Designing a minibinder against a Bacteroidota protein

We began with an 87-residue minibinder that rested mainly on its third helix, with a little help from its first. Its target was a 2,6-dihydroxypyridine 3-monooxygenase substrate binding domain-containing protein from Bacteroidota, shown here as what may be a single domain.

Target sequence: MNYEFAYVSGTQNSYTFQTTKLVVYEIKFTHTPYLFGEDSLLAPYVYEFSIIVADNPTGLNPVFDERTSHTVAAIFTHFYEQSDELITIYICDSSDGRQLTRQRKFNYWFYYFVKDDFVKYDDIIRDADGEKYPVSLILKERNPYKSQIVSEFIAIISGYNSDK

Starting binder: YEVDSAEGYPLYLRWNDEANAFFLGTDLAGMSREEALAAGDALMDRLEAEAAELKSKPVLKFKKSYRSHFKALLLFKLNSIEYLRNQ

The binder's third helix laid Ala72, Leu73, Leu75 and Phe76 against a hydrophobic surface that included the target's Leu35, Phe36, Ile91, Ile125 and Ile156, with hydrogen bonds and a salt bridge around the edges. Every structure and outcome here was computed, and none was checked by experiment. In each round, a script altered the best design so far, the incumbent.

Round 1. The changes were E18D, L73N, N79S and N86S. Glu18 had grazed the target's Thr11, Leu73 had rested on its Leu35 and Ile91, and Asn79 and Asn86 had hydrogen-bonded to its Ile156 backbone and Tyr160, respectively. Under this variant, interaction was predicted to be strongly disfavoured. No reliable pose emerged. Putting an amide against hydrocarbon was plausibly costly, but so was shortening the hydrogen-bonding side chains.

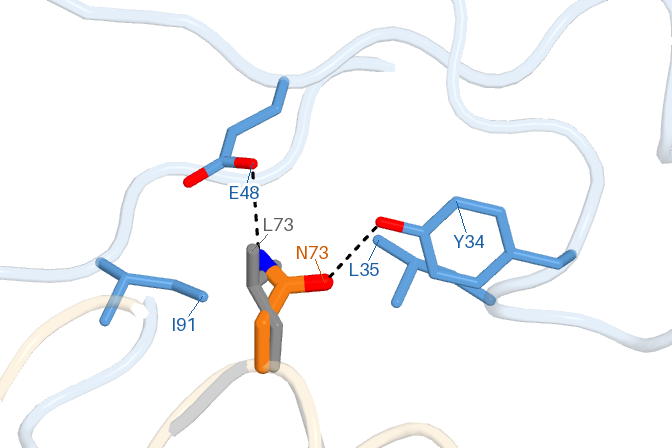
L73N beside the target's Tyr34, Leu35, Glu48 and Ile91, with the old side chain gray, the new one orange and the target's residues blue. Dashes in these pictures mark polar contacts in a single prediction; the description keeps to bonds found in a majority of the models.

Round 2. Next came E18R, F23R, L73Y and S80A. Glu18 had been peripheral, Phe23 had leaned on the target's His31, Pro33 and Tyr34, and Leu73 on its Leu35 and Ile91. Ser80 had hydrogen-bonded to the target's Leu35 backbone. There was reason to expect much weaker binding, and the binder could not be placed with confidence. Tyrosine may have crowded the leucine's site, while alanine lacked serine's hydroxyl, but neither effect was isolated.

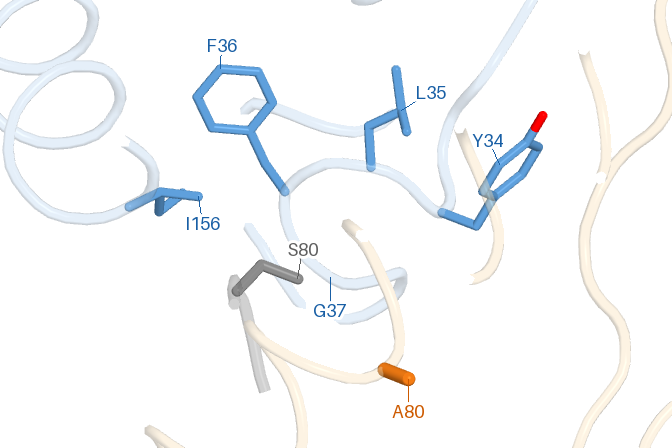
S80A beside the target's Tyr34, Leu35, Phe36, Gly37 and Ile156.

Round 3. This round combined E18Y, A21I, F76T and Y83S. Glu18 and Ala21 had only brushed the target. Phe76 had filled a pocket lined by target residues including Leu35, Phe36, Ile89 and Ile156, and Tyr83 had covered the target's Glu152, Ala155, Ile156 and Tyr160. The predicted change in binding was a large decrease, with no dependable pose. Replacing large rings with small polar groups probably left too little surface to bury.

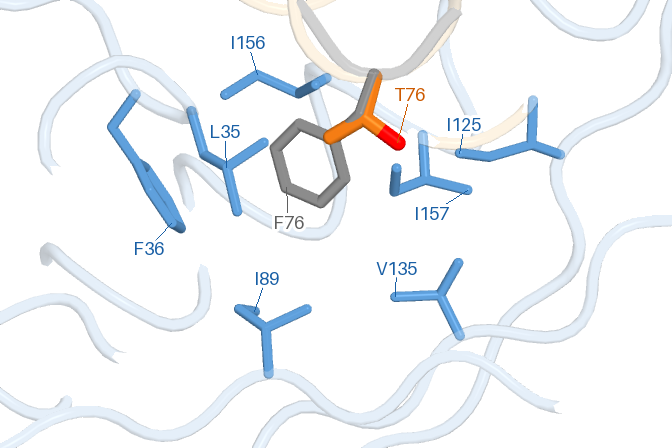
F76T among the target's Leu35, Phe36, Ile89, Ile125 and Ile156.

Round 4. Y83Q alone replaced the ring lying across the target's helix at Glu152, Ala155 and Ile156, and against Tyr160. Modelled binding dropped. Glutamine kept only Ala155, and the binder's Asn86 lost its hydrogen bond to Tyr160, although the binder's Arg33 now touched that residue. A narrow, flexible amide apparently could not cover what the ring had.

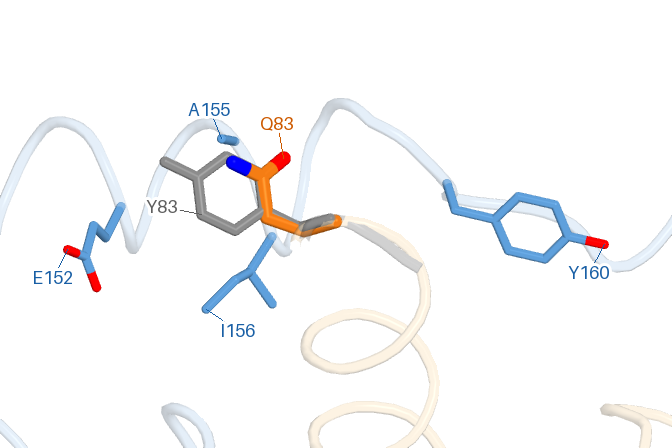
Y83Q beside the target's Glu152, Ala155, Ile156 and Tyr160.

Round 5. The changes were F23L, E53G, H69F and S80A. Phe23 had met the target around Pro33, and Glu53 had made no lasting contact. His69 had hydrogen-bonded to the target's Glu48, and Ser80 to its Leu35 backbone. The binder was now predicted to bind far less readily, and its pose was uncertain. Neither phenylalanine nor alanine could supply those side-chain hydrogen bonds, a plausible but unproven cause.

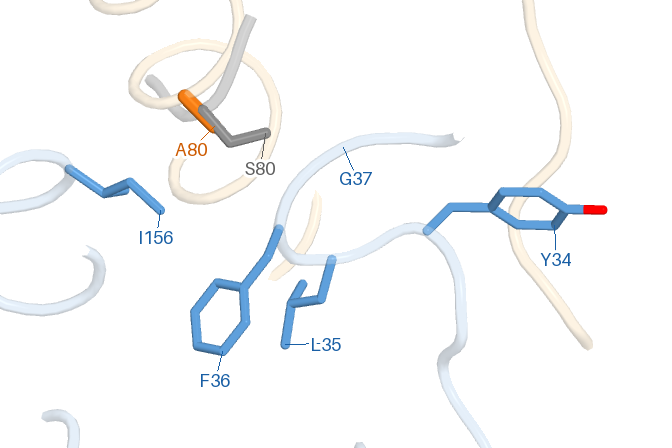
S80A with the target's Tyr34 to Gly37 and Ile156.

Round 6. Here A19N, A72M, F76M and N86Q came together. Ala19 had skimmed the target's Thr11 and His31, and Ala72 had sat against its Ile91 and Tyr133. Phe76 had occupied the pocket, and Asn86 had bonded to the target's Tyr160. Interaction was computed to be heavily disfavoured, with no trustworthy pose. Methionine may have been too bulky for the alanine's place, though the other changes could have contributed.

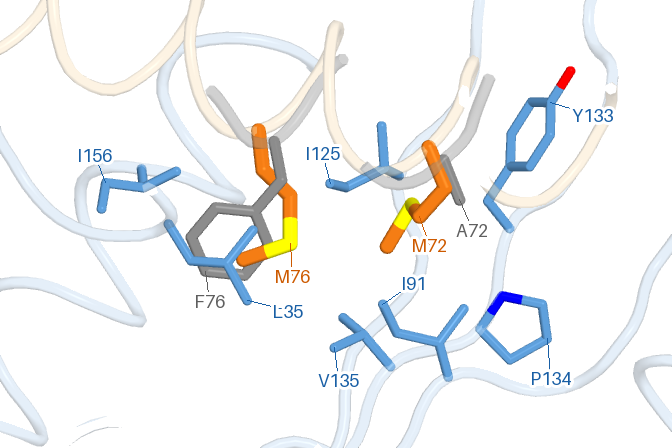
F76M and A72M near the target's Leu35, Ile91, Ile125, Tyr133 and Ile156.

Round 7. The changes were N20R, A21R, F22Y and L84R. Asn20 had touched the target's Gln12, Ala21 had grazed its Thr30, Phe22 had lacked a regular partner, and Leu84 had just reached the target's Phe36 and Gly37. There was reason to expect stronger binding, and all four changes entered the incumbent. Arg84 formed a salt bridge with the target's Glu152 and hydrogen bonds to its Ser40 and Phe36 backbone. The other new residues touched little or nothing. A long cation at this polar rim seemed the likeliest explanation, but it was not tested alone, and the pose also shifted.

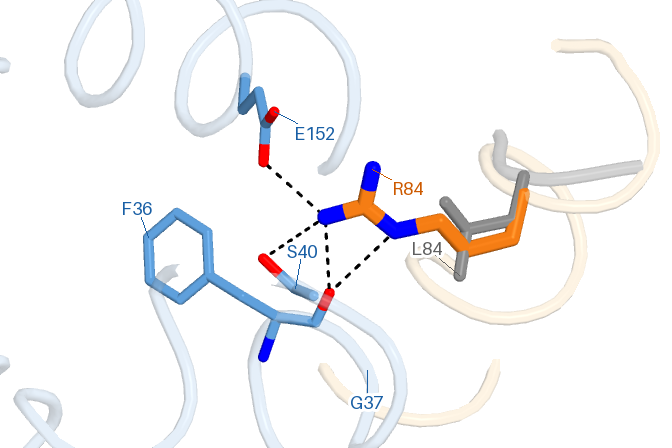
L84R beside the target's Phe36, Gly37, Ser40 and Glu152.

Round 8. R20Q replaced an arginine that had no persistent contact with the target. The predicted effect on binding was a decrease. Glutamine found no partner either, and the pose moved. The contacts did not explain this result.

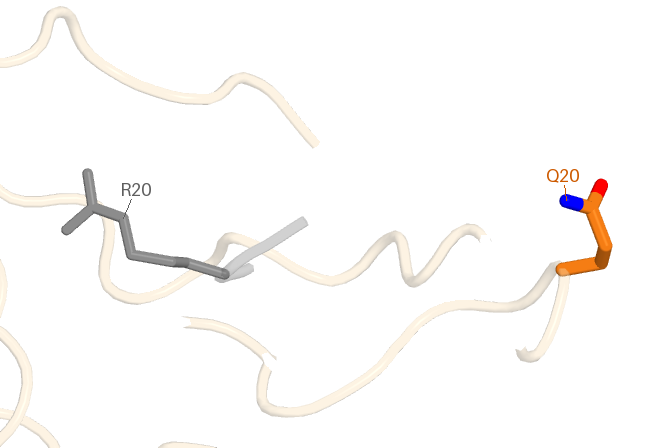
R20Q, with no target residue near enough to be drawn.

Round 9. This round brought Y1F, E2I, F23L and F76M. Tyr1, Glu2 and, by now, Phe23 had no lasting contacts, while Phe76 filled the pocket. Predicted binding rose, and this variant became the incumbent. The binder's first strand now engaged the target: Phe1 lay against its Ile51, Phe64, Phe106 and Trp109 and made a backbone hydrogen bond with its Arg102, while Ile2 bonded through backbone to its Tyr90. The binder's Ala6 and Tyr9 also gained contacts, Leu23 met the target's Tyr34, and Met76 kept most of the pocket. A more hydrophobic terminus probably helped to extend the interface. F23L and F76M had both appeared in poor variants earlier, which showed how little a combined result said about any one change.

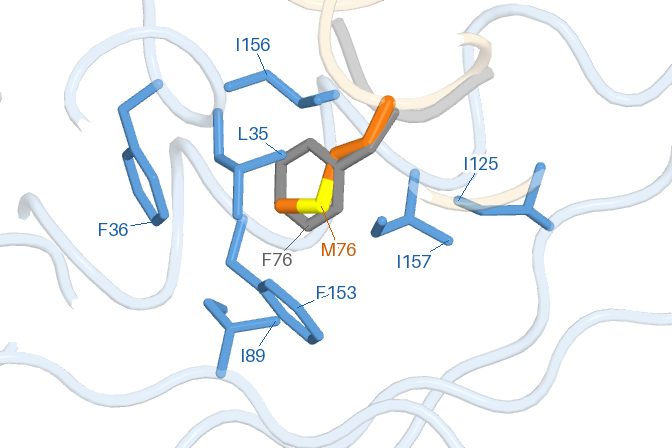
F76M among the target's Leu35, Phe36, Ile89, Phe153, Ile156 and Ile157.

Round 10. The changes were R20N, G25N, M76F and S80A. In the incumbent, Arg20 touched the target's Thr30 and bonded to its His31 backbone, Gly25 had no partner, and Met76 sat in the pocket. Ser80 now bonded to the target's Tyr34 and Gly37 backbone. The binder was predicted to bind much less readily. Phe76 regained the target's Val135, but Asn20 lost contact, Ala80 only packed, and the pose shifted, with the binder's Phe1 losing packing too. The missing hydrogen bonds at positions 20 and 80 were reasonable suspects.

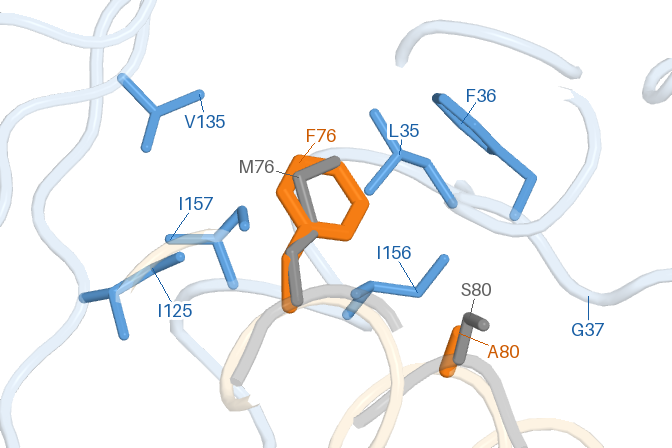
M76F and S80A near the target's Leu35, Phe36, Gly37, Val135 and Ile156.

Round 11. R21A restored the starting residue where arginine had no regular contact. Under this variant, interaction was predicted to be favoured, and it became the incumbent. Alanine had no partner either, but the binder's first strand rearranged. Phe1 exchanged its side-chain packing for backbone hydrogen bonds with the target's Phe49 and Ile51, and Ile2 settled against Ile51. Any benefit was presumably indirect, perhaps through alanine's preference for helices.

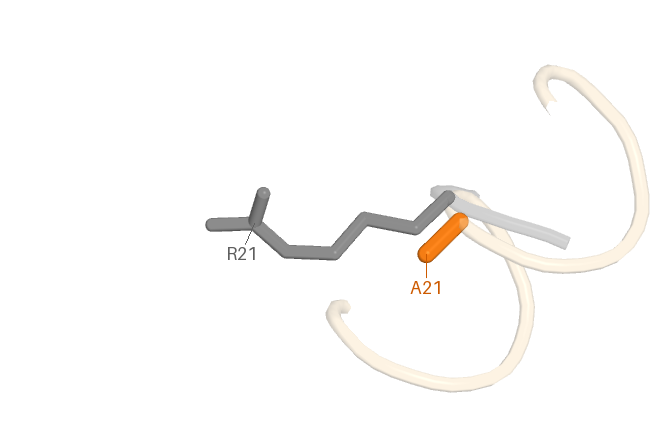
R21A, with no target residue within drawing distance.

Round 12. Next were K71M, A72E, K77R and E82I. Lys71 had formed a salt bridge with the target's Asp127, and Ala72 had nestled against its Ile91 and Tyr133. Lys77 and Glu82 had rested on its Tyr34 and Tyr160, respectively. There was reason to expect far weaker binding, and no credible pose was found. Pushing a carboxylate into a snug hydrophobic site was a likely cost, possibly compounded by removing the lysine's charge at position 71.

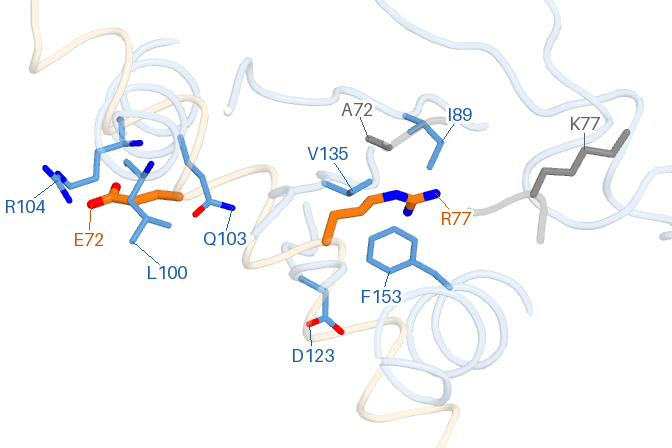
K77R and A72E, with target residues including Ile89, Arg104, Asp123 and Val135.

Round 13. V3I altered a residue that paired through its backbone with the target's Ile51 and Val53 and packed against its Ile52. The predicted change in binding was essentially none, so the incumbent stayed. Isoleucine kept the same contacts, probably because both branched side chains suit a strand and the hydrogen bonds came from the backbone.

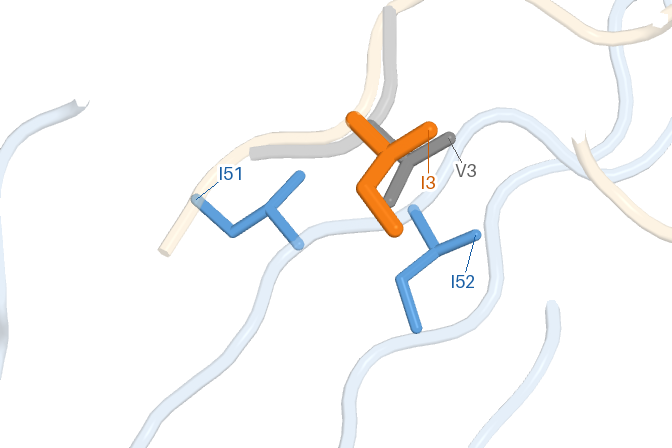
V3I beside the target's Ile51 and Ile52.

Round 14. L75F enlarged a side chain lying on the target's Ile125, Asp127 and Tyr133. Modelled binding stayed about level, and the change was not kept. Phenylalanine touched the same residues. The binder's Arg20 gained a contact with the target's Tyr34, while Lys71 lost its salt bridge and Met76 some packing. The site seemed to accept a ring without rewarding it.

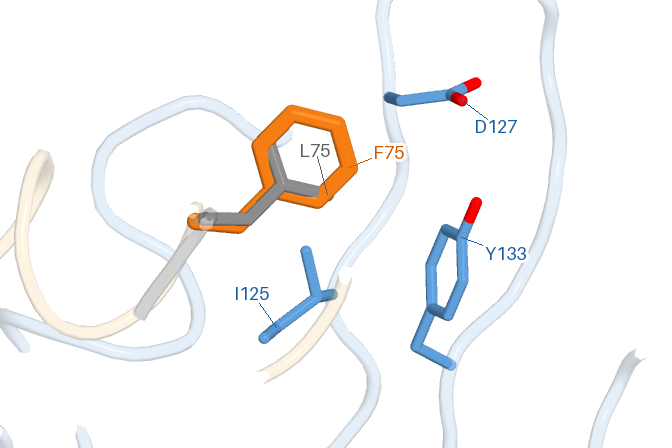
L75F beside the target's Ile125, Asp127 and Tyr133.

Round 15. The changes were S5R, R33M, S65A and N86V. Ser5 and Arg33 had only brushed the target's Val53 and Tyr160, respectively. Ser65 had hydrogen-bonded to its Asp93 and Ser95, and Asn86 to its Tyr160. The binder was predicted to bind less readily. Arg5 reached the target's Asp55 and Met33 packed against Tyr160, but Ala65 and Val86 made no hydrogen bonds, and the binder's Tyr83 slipped off Tyr160. The new contacts probably failed to repay those losses.

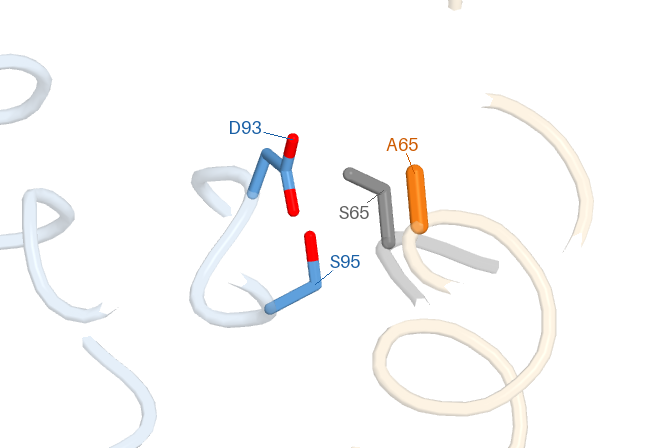
S65A beside the target's Asp93 and Ser95.

The best design overall was the one from round 11, carrying Y1F, E2I, N20R, F22Y, F23L, F76M and L84R. Its interface was modelled with confidence, and it was predicted to bind far better than the start.

Final binder: FIVDSAEGYPLYLRWNDEARAYLLGTDLAGMSREEALAAGDALMDRLEAEAAELKSKPVLKFKKSYRSHFKALLLMKLNSIEYRRNQ

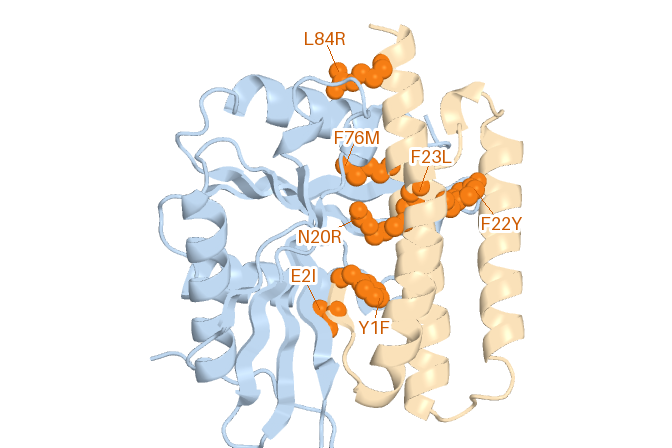
The whole final complex, with the target pale blue, the binder pale orange and the side chains that differ from the start as orange spheres.

What did this target want? The predictions favoured a hydrophobic face on the binder's third helix: small Ala72, Leu73, leucine or phenylalanine at 75, a large nonpolar residue such as methionine at 76, and a tyrosine ring at 83. Around that face they favoured hydrogen bonds from Ser65, His69, Asn79, Ser80 and Asn86, and Arg84 opposite the target's Glu152. Beyond it, they favoured a hydrophobic first strand paired with the target's Phe49 to Val53, arginine over glutamine at binder position 20, and alanine over arginine at 21.

The designs that fared poorly in the predictions suggested avoiding bulk or charge at 72, polar residues at 73 and 76, loss of the ring at 83, and removal of hydrogen-bonding groups such as Ser80's hydroxyl. Of those warnings, only the one at 83 rested on a change made alone.